# Minibinder design against a Flavobacterium DUF1573 domain-containing protein

Target sequence: MNFAQSGAKIEFLNKDNTIDFGTIFKEKDSGIRFFEFRNTGDLPLIISNVQSTCSCMVFSKPTEPILPGKTGKIEVKYNLTQGTIRKTITVESNAINYDNGKIPLKVKGEVIK

Starting binder: SRRRAERNLALAFKALKKSGDESSEKEFFEWLRERLRRAPSRRERIRQEASIYEAFKSILSPSEYRAFKRKMRKALRAQ

Predicted starting complex, target first:
Amino acid sequence: MNFAQSGAKIEFLNKDNTIDFGTIFKEKDSGIRFFEFRNTGDLPLIISNVQSTCSCMVFSKPTEPILPGKTGKIEVKYNLTQGTIRKTITVESNAINYDNGKIPLKVKGEVIK
Amino acid sequence: SRRRAERNLALAFKALKKSGDESSEKEFFEWLRERLRRAPSRRERIRQEASIYEAFKSILSPSEYRAFKRKMRKALRAQ
Repeated sequence: MNFAQSGAKIEFLNKDNTIDFGTIFKEKDSGIRFFEFRNTGDLPLIISNVQSTCSCMVFSKPTEPILPGKTGKIEVKYNLTQGTIRKTITVESNAINYDNGKIPLKVKGEVIK
Repeated sequence: SRRRAERNLALAFKALKKSGDESSEKEFFEWLRERLRRAPSRRERIRQEASIYEAFKSILSPSEYRAFKRKMRKALRAQ
């Protein structure tokens, strides 16, 4: 039947797997955004790590498994330094719909002041 | 396959223990119970249950496996 397709699957609700800050003012923005996702598979989804190559962001992720059909979110707090935001985030998971369960996400925007 | 699926379930249980979230643990065991009830027959449900116990025994530490067994038995009795 579908045993070969059995597993956790992750789909992000954010367009193009991207958070777009747009153009923001450092003094008027919290720097906090969320990647929202759903477990579209038939097994529990586990987010094991969220990382980037820079120290410019802090992440908060669910520690509990996300059951089939349920949603979760990853908080991203960007340290608002003036200039261009163009960063990649790697989400590590047990999802079977991404190679090795690793999902690349993007963050873009511009910080003024 | 079934082996990969059962490993994923064991990893989910490990994550639950680490999180300490009682509500999520309750939901996990209720979900697993309902999944077993969806088996096409009683014979198949018993077979799936046994296969899950065997896989968890091979993947979990002894103390983790004892905790799993106790909680799963409790969930099955909550009928």

All structures and binding effects described here were predicted by computation, and none was measured experimentally.

## The helices facing target Leu43, Pro44 and Pro65

The first design combined Ser19Glu and Arg35Trp in the binder and was a poorer predicted binder than the starting sequence, which remained the current lead. On helix 1, Glu19 lay against target Thr63, as serine had. On helix 2, Trp35 traded arginine's hydrogen bond to the backbone of target Asp42 for contact with target Met1, Phe3 and Leu43. The added nonpolar contact was evidently not enough to make the pair favorable.

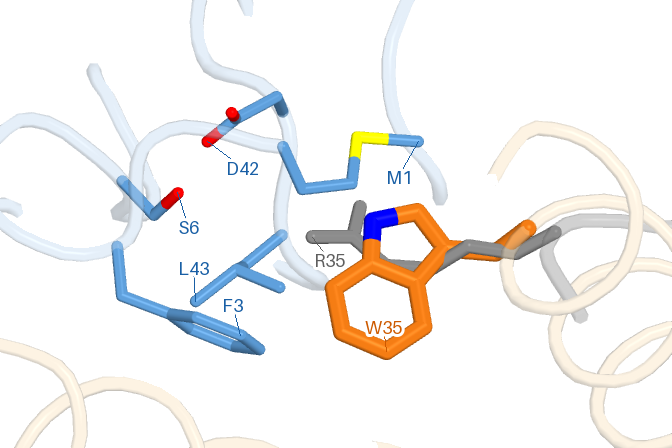
Arg35Trp near target Met1, Phe3, Asp42 and Leu43, with the old side chain in gray, the new one in orange and target residues in blue. Each close-up shows one of several predicted models, with close polar atoms joined by dashes; the discussion ignores those that don't recur across predictions.

With Leu11Glu, on helix 1, predicted affinity rose. Both side chains only grazed target Ile46, so the contacts did not explain the gain, though a charged residue may suit this peripheral site better than a nonpolar one. This design became the current lead, and Glu11 was carried forward.

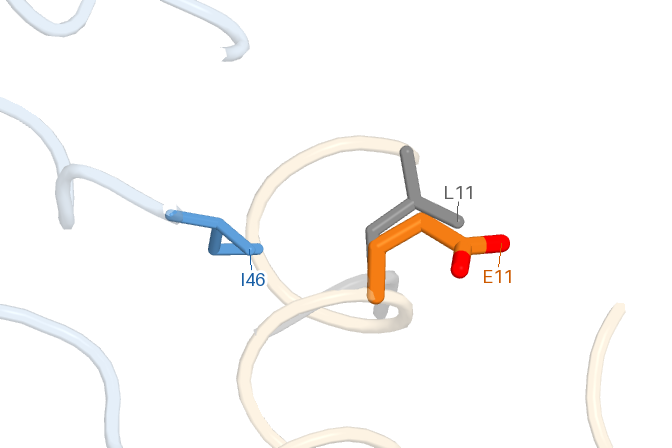
Leu11Glu beside target Ile46.

Leu9Val and Ser24Arg together were predicted to weaken binding. Binder Leu9 had rested on target Pro44, whereas the shorter valine met target Phe3, as did binder Glu6. Arg24 kept serine's contact with target Glu64. Elsewhere, binder Ala15, Ser19 and Trp31 lost their respective contacts with target Pro65, Thr63 and Leu67, which suggested that gains at Phe3 did not offset a looser fit along that loop. Neither replacement was kept.

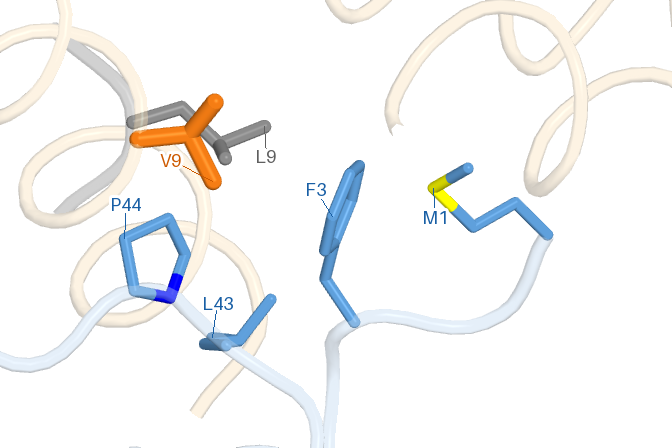
Leu9Val with target Met1, Phe3, Leu43 and Pro44.

Pairing Ala12Ile with Arg35Tyr made predicted affinity fall sharply, and the binder could no longer be placed reliably. In the current lead, Ala12 sat against target Pro44 and Pro65, while Arg35 contacted target Met1 and formed a salt bridge with target Asp42 and a hydrogen bond to its backbone. A branched isoleucine may have crowded the prolines, although its effect was not isolated.

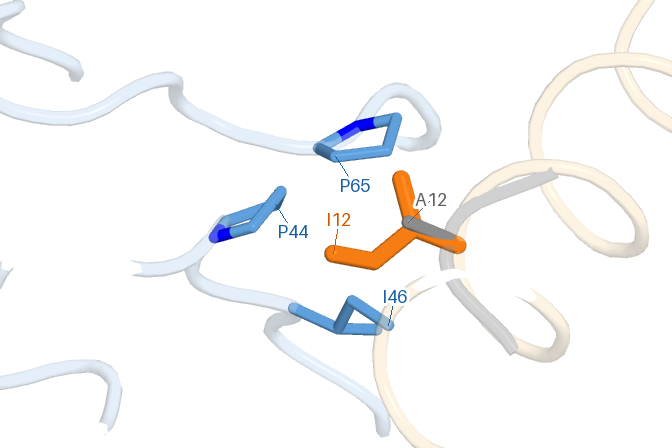
Ala12Ile, overlaid on the earlier design's pose, with target Pro44, Ile46 and Pro65.

## Around the target's N-terminus and Asp42

Predicted affinity decreased with Ser1Ala and Arg35Gly. A backbone hydrogen bond between binder Ser1 and target Phe3 gave way to faint contact with target Phe3 and Ala4, and binder Arg2 also came away from Phe3. Gly35 lost the interactions with target Asp42 and hardly reached target Met1. Glycine also tends to destabilize helices, but either site could have caused the decline.

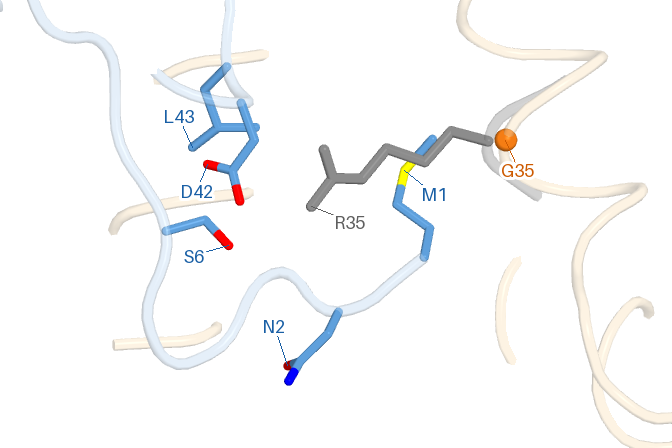
Arg35Gly with target Met1, Asp42 and Leu43.

The design carrying Glu6Lys and Arg35Glu was a poorer predicted binder than the current lead. Binder Glu6 had had no consistent partner, and lysine merely brushed target Phe3. Glu35 still contacted target Met1 but lost the hydrogen bond and salt bridge to target Asp42. Placing a negative charge near that aspartate may have hurt, though the two charge reversals were not tested separately.

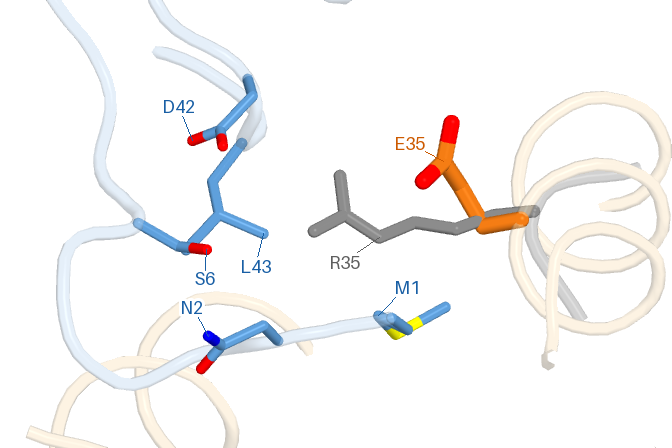
Arg35Glu near target Met1, Asp42 and Leu43.

## Helix 4 and the sites near target Thr63, Leu43 and Leu67

Glu64Gln, on the binder's helix 4, left predicted affinity about the same. Neither the acid nor its neutral amide counterpart made lasting contact with the target, and the replacement was not kept.

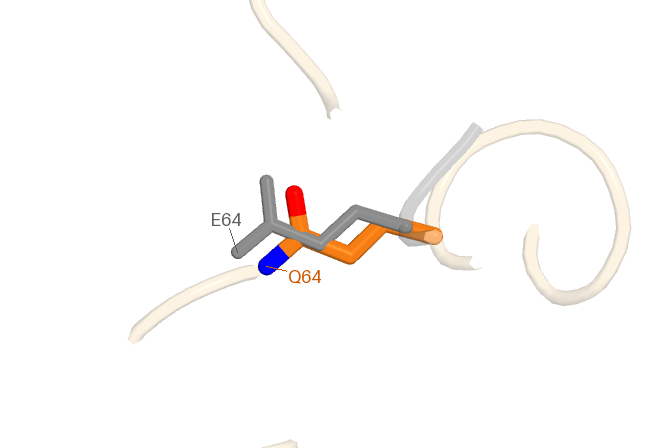
The binder's Glu64Gln, with no target residue close enough to be drawn.

Ser19His was predicted to have little effect on binding. Histidine lay against target Thr63, showing that this site could accept a larger side chain. Binder Ser24 switched from packing against target Glu64 to hydrogen bonding with it, and binder Glu27 gained contact with target Leu67 and a salt bridge to target Lys70. These additions brought no clear benefit, so the current lead stood.

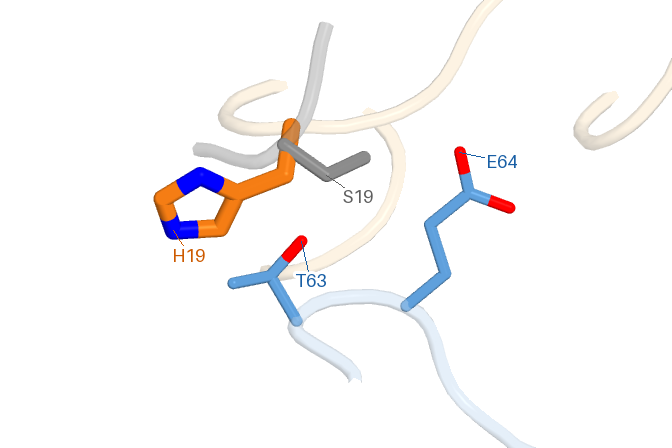
Ser19His beside target Thr63 and Glu64.

Asn8Val and Glu27Asp together were predicted to strengthen binding. On helix 1, Asn8 had only skimmed target Leu43, Ile46 and Asn94, whereas valine settled against Leu43. On helix 2, either acid at position 27 made only marginal contact with target Leu67. Matching a nonpolar valine to the target's leucine seemed the likelier source of the gain, but no design isolated it. Both replacements joined Glu11 in the current lead.

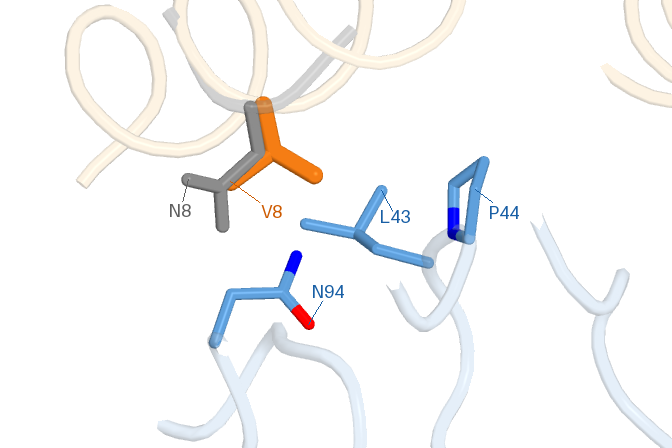
Asn8Val with target Leu43, Pro44 and Asn94.

Asp27Glu with Arg73Glu gave a predicted binder comparable to the current lead. The restored Glu27 still just grazed target Leu67, and position 73 on helix 4 had no stable target contact with either charge. Binder Arg4 gained a hydrogen bond to the backbone of target Ser6. The result suggested that the length of the acid at position 27 mattered little, and neither replacement was adopted.

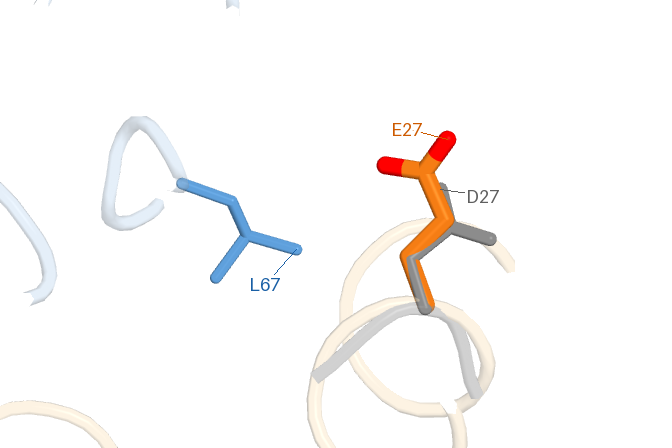
Asp27Glu beside target Leu67.

When the binder's Glu64Gln was made again, now in the lead containing Val8 and Asp27, predicted affinity fell steeply. The residue still had no regular partner on the target, yet the binder shifted and its Ala15 lost contact with target Pro65. Local contacts did not explain this, and the earlier neutral result had not carried over to a closely related sequence.

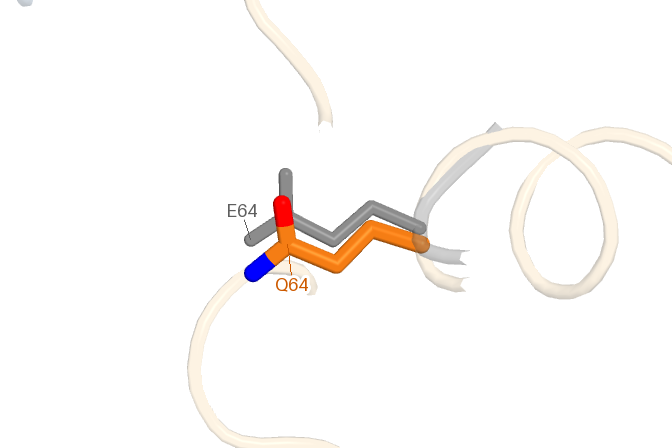
The binder's Glu64Gln, with the old binder overlaid on the new pose and no target residue close enough to be drawn.

## The flanks at target Phe3, Thr63 and Asp42

Arg2Ile made no appreciable difference to predicted affinity. Arginine, at the start of helix 1, had leaned on target Phe3, while isoleucine found no persistent contact. That interaction therefore appeared dispensable, though the current lead retained Arg2.

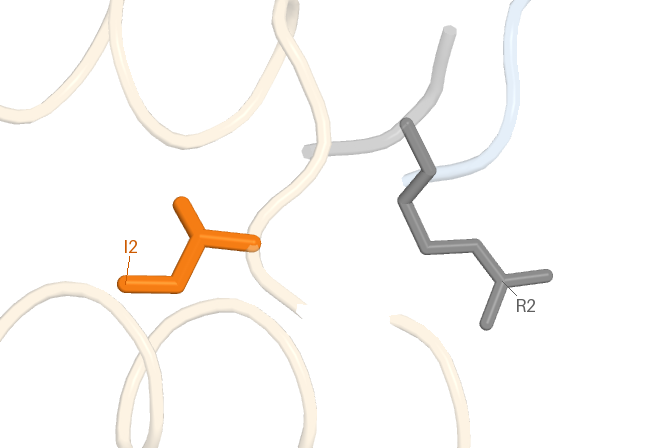
Arg2Ile, with the old binder overlaid on the new pose and no target residue near enough to be shown.

Ser19Lys produced a far poorer predicted binder. Serine had fitted against target Thr63 and Glu64, but with lysine no dependable binding arrangement emerged, despite the opposite charge on that glutamate. Since histidine had been tolerated in an earlier lead, size alone seemed an incomplete explanation. Lysine's long, charged chain may have been harder to accommodate.

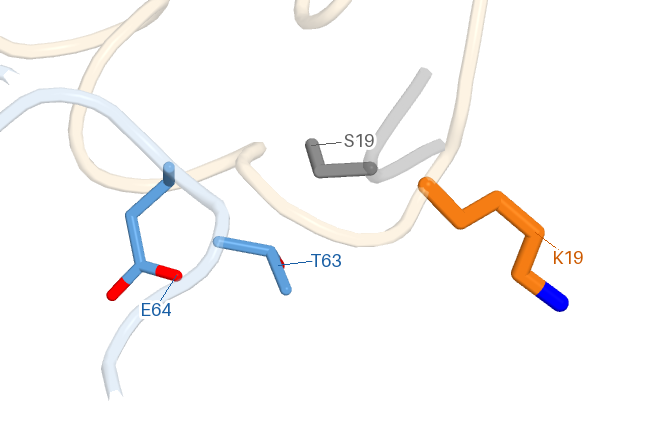
Ser19Lys, overlaid on the earlier design's pose, with target Thr63 and Glu64.

With Lys26Arg and Arg35Tyr, both on helix 2, predicted affinity held roughly level. Neither residue at position 26 engaged the target consistently. Tyr35 exchanged the hydrogen bond to the backbone of target Asp42 for contact with target Leu43, and binder Phe28 lost contact with target Pro44. The pair was not kept, but tolerance of tyrosine here pointed to Ala12Ile as the likelier problem in the earlier pairing.

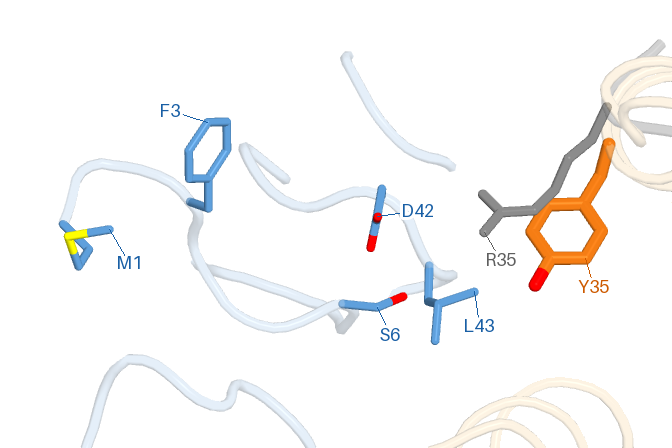
Arg35Tyr with target Met1, Phe3, Asp42 and Leu43.

Ser1Pro combined with Ser19Val was predicted to weaken binding greatly. Pro1 lost serine's faint contact with target Phe3, while Val19 still met target Thr63 and Glu64. The binder shifted, and its Phe28 came away from target Pro44. Valine branches close to the backbone and may have fitted this helical site poorly, but a contribution from proline could not be excluded.

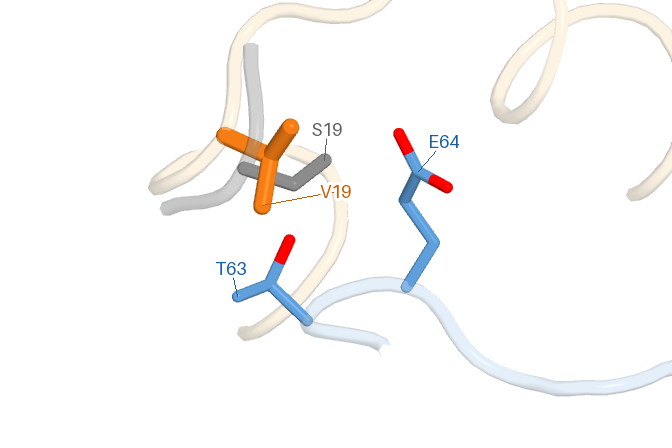
Ser19Val beside target Thr63 and Glu64.

Arg35Val alone left predicted affinity essentially unchanged. Valine gave up the hydrogen bond to the backbone of target Asp42 and made no lasting contact in its place. The current lead kept Arg35 but apparently did not depend on it. The earlier declines involving this position may thus have reflected the partner replacements, the particular residues introduced or the different background.

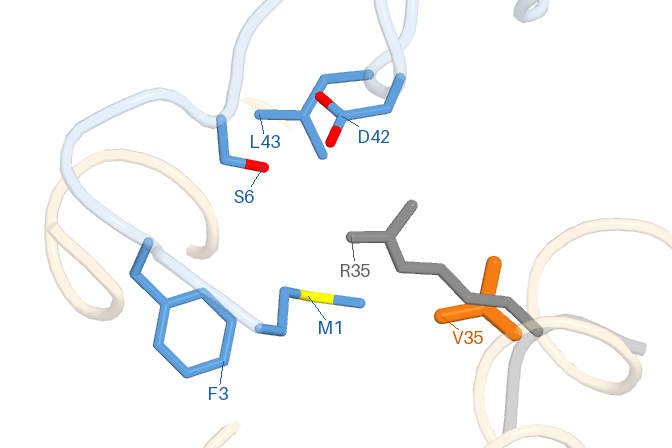
Arg35Val near target Met1, Phe3, Asp42 and Leu43.

## The proline surface at target Pro44 and Pro65

Ala12Pro with Phe28Tyr caused a large decrease in predicted affinity, and the binder's position became uncertain. Binder Ala12 had nestled against target Pro44 and Pro65, with Phe28 also covering Pro44. Proline probably distorted helix 1, and tyrosine may have brought a hydroxyl into a nonpolar contact, but their effects could not be separated.

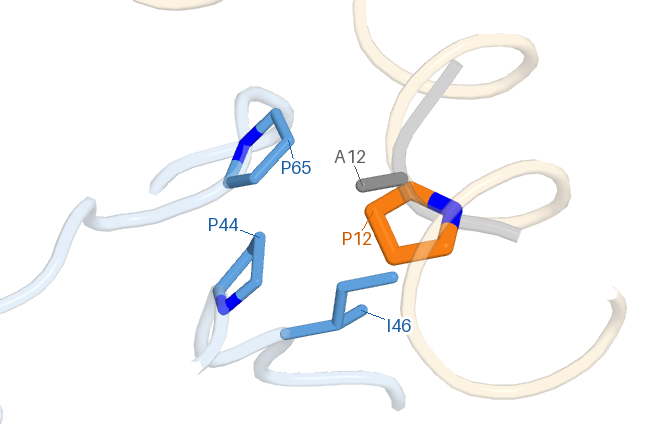
Ala12Pro with target Pro44, Ile46 and Pro65.

## The whole interface

The best design overall carried Asn8Val, Leu11Glu and Glu27Asp. It was a far better predicted binder than the starting design, and its interface was modelled with confidence.

Final binder: SRRRAERVLAEAFKALKKSGDESSEKDFFEWLRERLRRAPSRRERIRQEASIYEAFKSILSPSEYRAFKRKMRKALRAQ

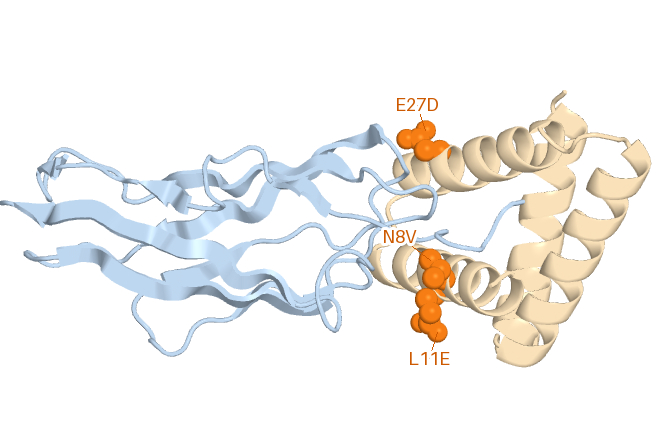
The final complex, with the target in pale blue, the binder in pale orange and side chains that differ from the start as orange spheres.

The predictions favored a nonpolar face, built from helices 1 and 2, against the target's loops. Binder Ala5 and Val8 met target Leu43, Leu9 and Phe28 covered target Pro44, and Ala15 and Leu16 rested on target Pro65. The small Ala12 touched both prolines, while the aromatic Trp31 spanned target Leu43, Pro44, Leu67 and Pro68. Several of these positions were never varied, so their importance was inferred from contacts alone.

At the edges, the predictions favored glutamate over leucine at binder position 11 and accepted either acid at 27. Small polar serines at 19 and 24 suited the region of target Thr63 and Glu64, with histidine also tolerated at 19. Positions 2 and 35 did not need arginine in the best design.

The predictions argued against lysine at binder position 19 and, in the final background, glutamine at binder position 64. On the weaker evidence of paired replacements, they also disfavored isoleucine or proline at 12, valine or glutamate at 19, glycine or glutamate at 35, and Leu9Val combined with Ser24Arg.